User: How can a small helical protein cover a patch where hydrophobic side chains lie among charged ones, without stranding a polar group away from water? My target is the anti-sigma factor antagonist from Amycolatopsis suaedae.

Target sequence: MPMSHLACYSRADEEATVLVVSGDVDTVTAPALAGQIRARLTTPASTVVVDLDRVAFLGVSGLRVLISAYRQARRDGVDLRIAATSGRIRHYLTVAGLSPALR

Starting 74-residue minibinder: ESIFLKLLKLGEKVYSPIFELFLDFLFMKSAGDSFEQFRKKLGISKEELKKLKKKFKKIFKEFNKEFNIEKIFN

Structure prediction before any mutation:
């Protein structure tokens, strides 16, 4: 049975906090991603970037986390952006209604 | 509002693991993936995929009338 893996770290980038995500975002790992994003939404930075360039798989549970985070960021006045260069992941984000957050 | 976003919202209300896997499949199909690529991502056998396809066909029949997902599913 394959083991889901998620790793996150963050770094400062000028006026933004960048959360770098790697591995799989699925039912097992999505709650951890949600917690990581929520923690960054409460920082003093006006922009939070969720960087998905190292993500191998982004499932529906991950998309739900990102949708929820985007909505919360808008309510809180935080500029949430999503960095993804993979055409596959960008397609998923677009069809899930997250085009406005794409960098 | 896209069909995918409507289905994502419906899945929150249905709260069903098999429906969530069905949505994973639809998203992968929309990106051009095959059932074999889906099988490999889940880490399941071809036999297990065959059983899963039968469940997906039932879900498809239930929701295609309301959401017109035939092009995506097929």
């Amino acid at each position: 049975m394959p083991m889901s893996h998620l790793a996150c770290y963050s770094r400062a980038d000028e006026e933004a906090t960048v959360l770098v995500v790697s591995g799989d975002v699925d039912t097992v790992t999505a709650p951890a991603l949600a917690g990581q994003i929520r923690a960054r939404l409460t920082t003093p930075a006006s922009t939070v970037v969720v960087d998905l360039d190292r993500v191998a798989f982004l499932g529906v549970s991950g998309l739900r986390v990102l949708i929820s985070a985007y909505r919360q960021a808008r309510r809180d006045g935080v500029d949430l952006r999503i960095a993804a260069t993979s055409g596959r992941i960008r397609h998923y984000l677009t069809v899930a209604g997250l085009s406005p957050a794409l960098r | 509002e896209s069909i995918f976003l409507k289905l994502l919202k419906l899945g929150e209300k249905v709260y069903s693991p098999i429906f969530e896997l069905f949505l994973d499949f639809l998203f992968m199909k929309s990106a051009g993936d095959s059932f074999e690529q889906f099988r490999k991502k889940l880490g399941i056998s071809k036999e297990e995929l065959k059983k899963l396809k039968k469940k997906f066909k039932k879900i498809f029949k239930e929701f295609n009338k309301e959401f017109n997902i035939e092009k995506i599913f097929n």

Advisor: It has to match both shape and charge. In the starting model, the binder's first two helices cover the target's V60, L63, Y92, V95 and A96, while acidic side chains meet the target's R64 and R88. Every structure here is a prediction, and every verdict on binding is computed from those structures, not measured. Each variant is compared with the parent sequence, the best design up to that point.

User: What does S2V/K9Y do? Binder S2 hydrogen-bonds to the target's V95 backbone, and K9 has no stable partner.

Advisor: Computed binding goes down, and the variant cannot be placed reliably. Valine cannot make serine's side-chain hydrogen bond, which may matter, but either change could be responsible.

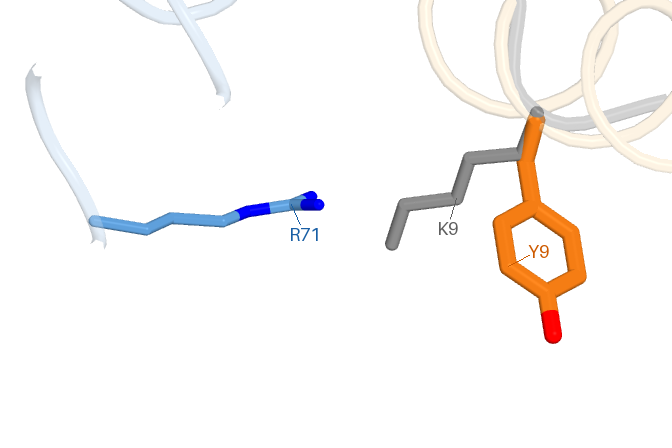
K9Y near the target's R71, with the old side chain gray, the new one orange and target residues blue. Only one of the repeated predictions is pictured each time, with dashes for its possible hydrogen bonds; only those that persist from model to model count as bonds in the text.

User: And A31K? This alanine, in the binder's second helix, rests against the target's R88 and Y92.

Advisor: It is predicted to be very harmful, leaving no dependable binding position. Lysine probably crowds a space suited to a methyl group and brings positive charge close to the target's arginine.

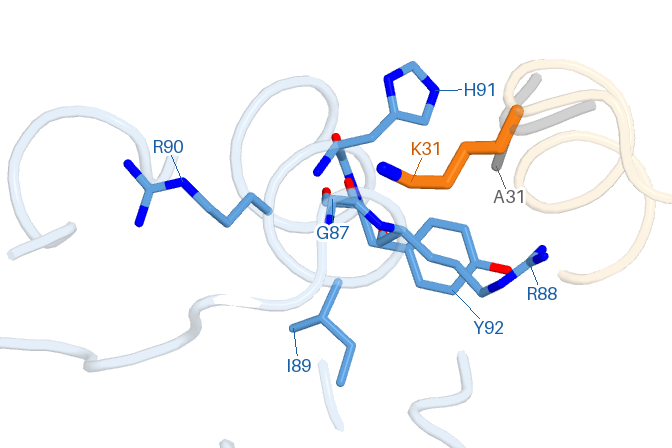
A31K laid onto the earlier design's pose, with target residues including R88, H91 and Y92.

User: What about L7F, at a first-helix position with no lasting target contact?

Advisor: Computed binding falls, and the placement becomes uncertain. The contacts offer no explanation, though a larger ring might disturb the binder's own packing.

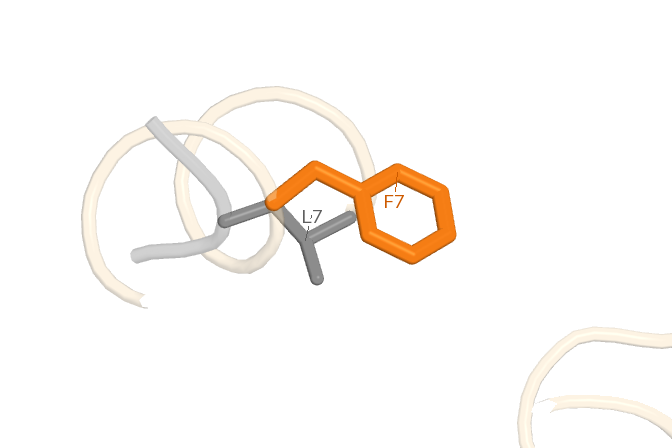
L7F, with no target residue close enough to draw.

User: In F4Y/S30V, binder F4 starts against the target's V95, and S30 hydrogen-bonds to the target's H91. How does that fare?

Advisor: The pair is predicted to be harmful, with no trustworthy pose. It adds a hydroxyl at a hydrophobic contact and removes one from a polar contact, and either could be costly.

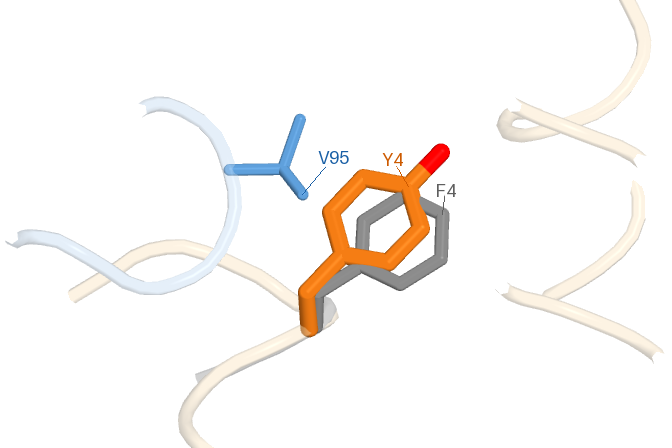
F4Y beside the target's V95.

User: What about F27L? That second-helix ring touches the target's V60, L63, Y92 and V95.

Advisor: Computed binding goes up sharply, and this variant becomes the parent sequence. Leucine meets the target's G59, L63 and Y92, while binder L8 loses touch with the target's V60. A compact, branched side chain probably fits this hollow better, even though it reaches less of the surface.

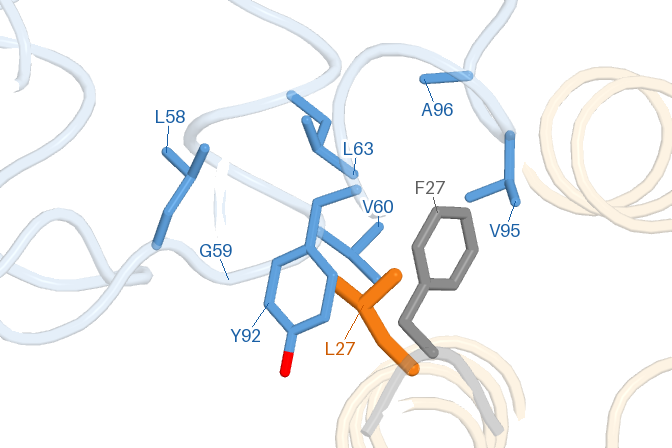
F27L among target residues including G59, V60, L63, Y92 and V95.

User: Next is L5F/G11Y, in the first helix. Binder L5 lies against the target's A96, and G11 only grazes the target's R64.

Advisor: Together they are predicted to be harmful. F5 keeps the A96 contact and Y11 leans on R64, but that arginine loses its hydrogen bond to the binder's L8 backbone and its salt bridge to binder E20. The tyrosine may displace it, although neither change is tested alone.

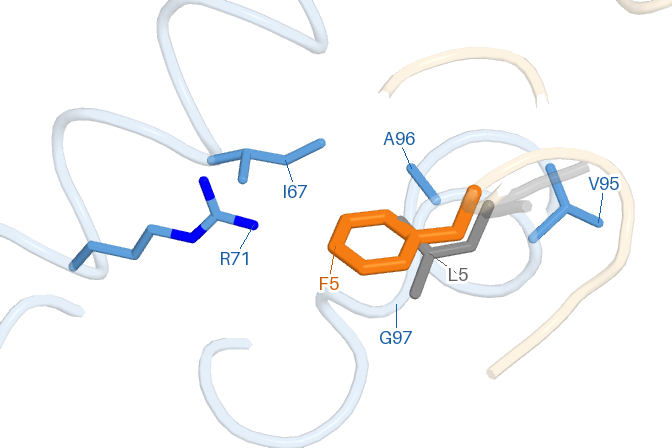
L5F with target residues including V95, A96 and G97.

User: How about S2P/L8F? Binder S2 touches and hydrogen-bonds to the target's V95. L8 contacts the target's A96, and its backbone bonds to the target's R64.

Advisor: Down goes computed binding. F8 keeps the backbone bond and spreads over the target's V60, L63, R64 and I67, and binder K41 gains a salt bridge to the target's D26. P2, however, has no stable contact. Losing serine's bond may outweigh the additions, or the ring may fit poorly.

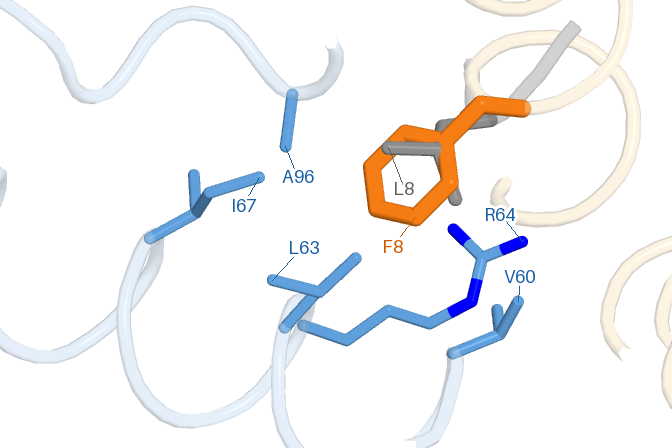
L8F with the target's V60, L63, R64, I67 and A96.

User: And L5E/K41R? Binder L5 touches the target's A96. K41, in the third helix, lies against the target's F57 and forms a salt bridge with the target's D24.

Advisor: This pair is predicted to be helpful, and both changes join the parent sequence. E5 touches the target's A96 and G97, while R41 keeps F57 and pairs with both D24 and D26 of the target. Arginine's broad guanidinium group plausibly suits neighboring carboxylates, but the credit cannot be divided between the changes.

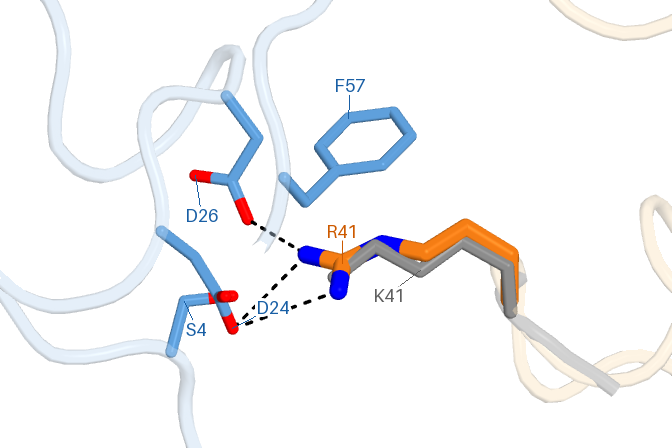
K41R with the target's S4, D24, D26 and F57.

User: What happens with F4Y/E20S? Binder F4 contacts the target's V95, and second-helix E20 forms a salt bridge with the target's R64.

Advisor: Computed binding drops steeply. Y4 still touches V95, and S20 offers R64 a hydrogen bond in place of the charge pair. That could weaken the attraction, but the tyrosine could also account for the loss.

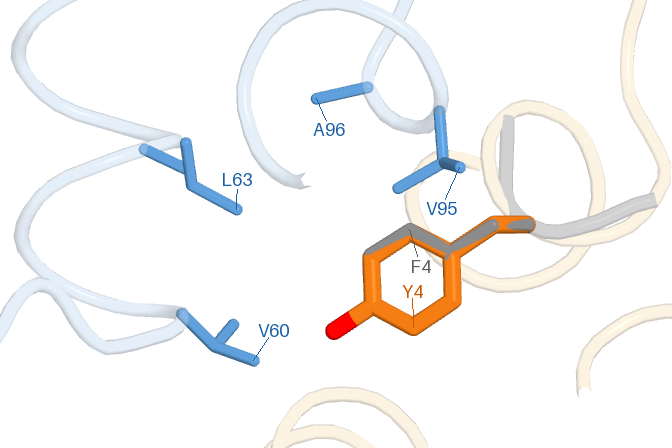
F4Y, from F4Y/E20S, with the target's V60, L63, V95 and A96.

User: Then what does F4Y do alone, at that same contact with the target's V95?

Advisor: Even alone, it is predicted to be very harmful. The V95 contact stays, and binder L8 regains the target's V60. My inference is that the hydroxyl is poorly accommodated in these hydrophobic surroundings. The previous variant therefore says little about E20.

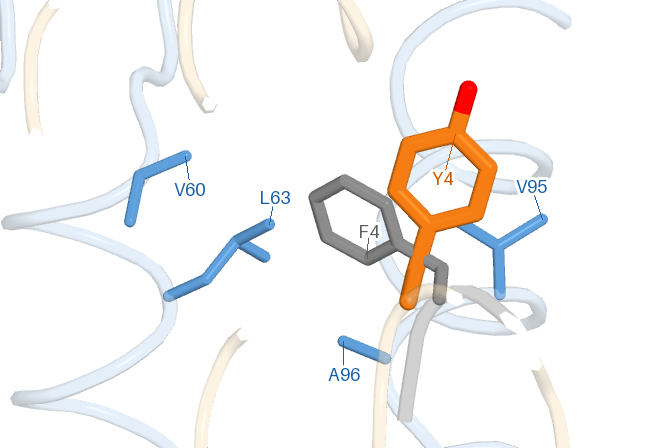
F4Y alone, with the target's V60, L63, V95 and A96.

User: What about L23W, where the binder's second helix meets the target's V60?

Advisor: There is a large fall in computed binding. Tryptophan still reaches V60, but the target's R64 loses its bond to the binder's L8 backbone and its salt bridge to binder E12. The bulky indole probably disrupts the arrangement around that arginine.

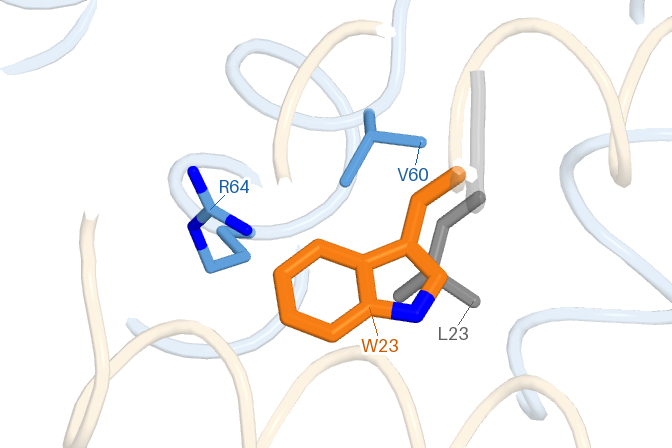
L23W with the target's V60 and R64.

User: And E5Q/E12D? Binder E5 touches the target's A96 and G97, and E12 pairs with the target's R64.

Advisor: The combination is predicted to be harmless, with no clear gain, so the parent sequence stays. Q5 keeps the same neighbors, and D12 keeps the salt bridge. Position 5 apparently needs no charge, and the shorter acid still reaches.

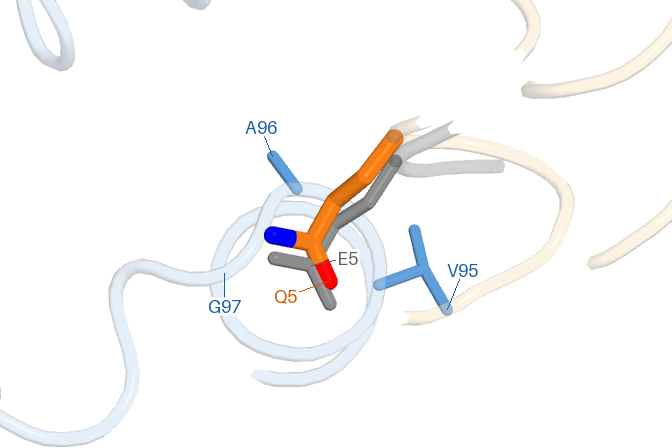
E5Q with the target's V95, A96 and G97.

User: How does D24Q/I69L fare? The binder's D24 touches the target's V60 and hydrogen-bonds to its backbone. I69, in the fifth helix, has no regular target contact.

Advisor: Computed binding is about unchanged, and neither change is carried forward. Q24 preserves both interactions, and L69 stays off the interface. An amide can accept a hydrogen bond too, so that ability probably matters more here than charge.

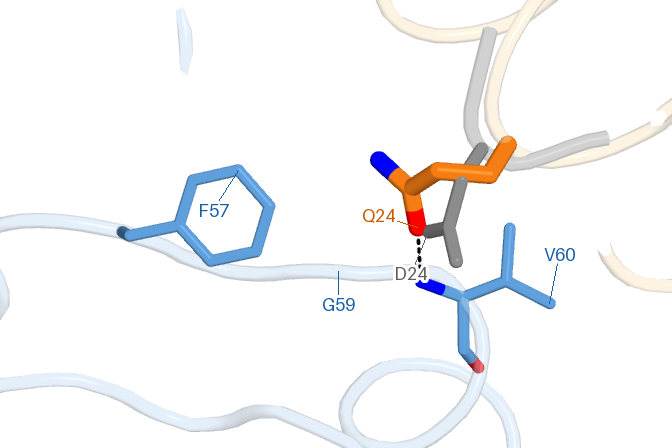
Binder D24Q with the target's F57, G59 and V60.

User: What about L27M? Binder L27 now sits against the target's L63 and Y92.

Advisor: The swap is predicted to be strongly harmful, although methionine touches those residues plus the target's G59 and V60. Like phenylalanine, it reaches further than leucine yet fares worse, suggesting that leucine's branched shape counts for more than coverage.

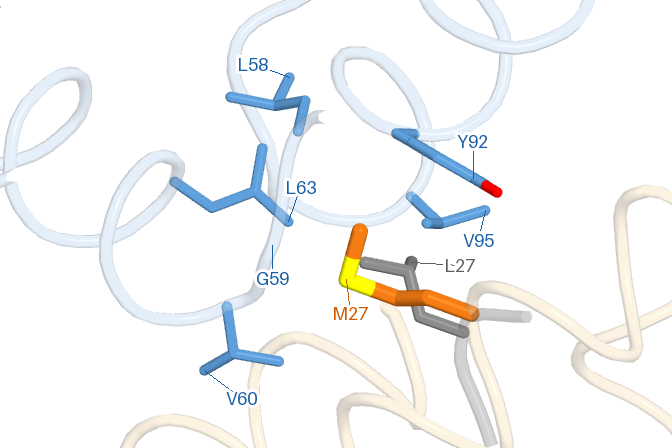
L27M with target residues including G59, V60, L63 and Y92.

User: And E1M/F4Y? The binder's terminal E1 has no settled partner, and F4 rests on the target's V95.

Advisor: Computed binding goes down a long way. M1 finds no partner either, Y4 stays on V95, and binder A31 loses the target's R88. The tyrosine's predicted penalty alone could explain this.

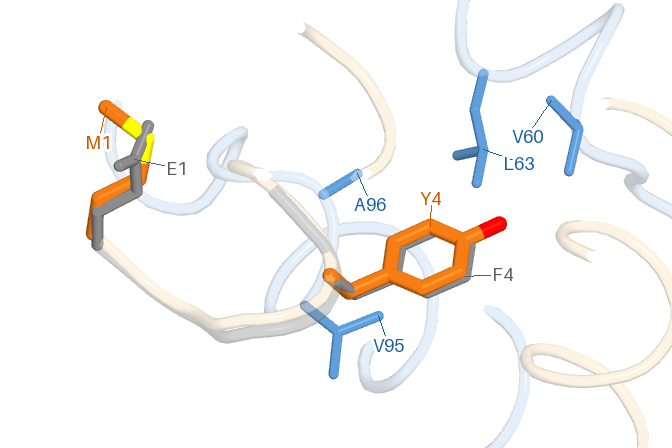
F4Y and E1M, with the target's V60, L63, V95 and A96.

User: What does F4M/R41D do? Binder F4 touches the target's V95, and R41 engages the target's D24, D26 and F57.

Advisor: It is predicted to be harmful. M4 keeps V95, but D41 loses its partners and binder A31 leaves the target's R88 and Y92. New contacts from binder L8 to target V60, and from the binder's S30 backbone to target H91, do not compensate. Repulsion between acids is plausible, though methionine's share is unknown.

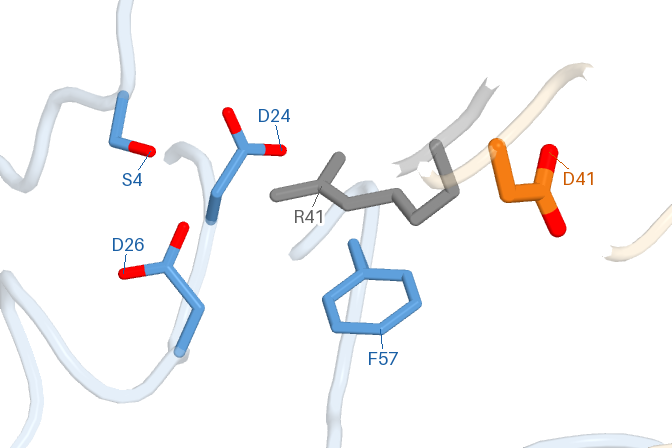
R41D with the target's S4, D24, D26 and F57.

User: How about F4Y/L8A? Besides binder F4 on the target's V95, this involves L8, which touches the target's A96 and bonds through its backbone to the target's R64.

Advisor: Computed binding declines sharply. Y4 shifts to the target's I67 and A96, forming a backbone-to-backbone bond with V95, while A8 merely brushes R64. Binder E12, D24 and A31 lose, respectively, the salt bridge to target R64, the packing against V60 and the contact with R88. The interface seems to rearrange, but alanine's effect cannot be separated from tyrosine's.

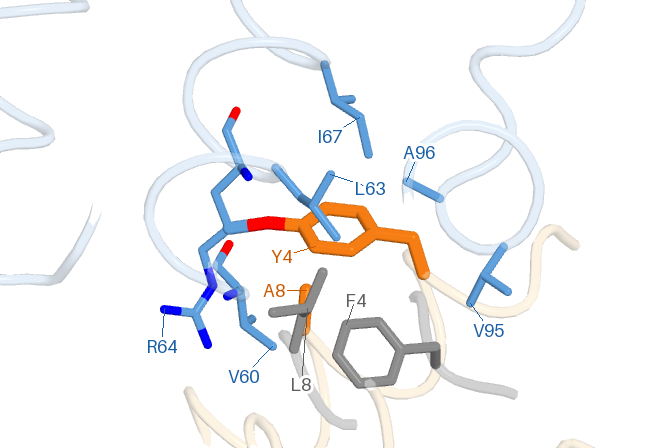
F4Y and L8A, with the old binder laid onto the new pose and target residues including R64, I67, V95 and A96.

User: And D24W/D33I? The binder's D24 hydrogen-bonds to the target's V60 backbone, and its loop residue D33 pairs with the target's R88.

Advisor: These changes are predicted to be very harmful, and no reliable pose emerges. Neither new side chain can replace its aspartate's polar interaction, and tryptophan adds bulk, so either could be to blame.

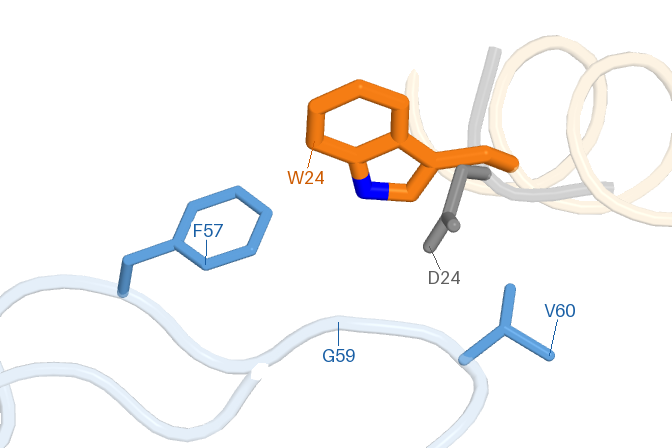
Binder D24W with the target's F57, G59 and V60.

User: Which design comes out best, and what does this target want?

Advisor: The best carries L5E/F27L/K41R. Its computed binding is far above the start's, and its interface is confidently predicted.

Final sequence: ESIFEKLLKLGEKVYSPIFELFLDFLLMKSAGDSFEQFRKRLGISKEELKKLKKKFKKIFKEFNKEFNIEKIFN

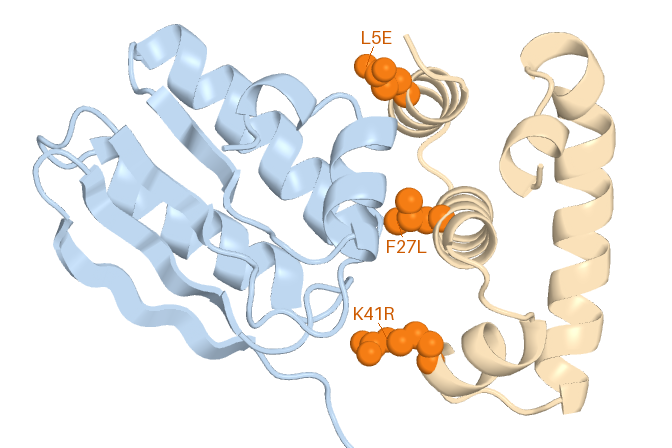
The final complex, with the target pale blue, the binder pale orange and side chains that differ from the start as orange spheres.

The predictions favor a closely fitted hydrophobic center: binder L27 against target L63 and Y92, F4 against V95, L23 against V60, and a small A31 beside R88 and Y92. The evidence for keeping binder L8 and G11 comes only from paired changes.

Around that center, they favor acids at binder positions 12 and 20 for the target's R64 and at 33 for its R88, with arginine at 41 facing its D24 and D26. Binder positions 2, 24 and 30 supply hydrogen bonds to the target's V95, V60 and H91, and position 5 accepts glutamate or glutamine. These preferences also rest on paired changes.

The clearest things to avoid in the binder are tyrosine at 4, phenylalanine at 7, tryptophan at 23, phenylalanine or methionine at 27, and lysine at 31. In these models, a side chain that fits and leaves the surrounding polar bonds intact tends to do better than one that simply touches more of the target.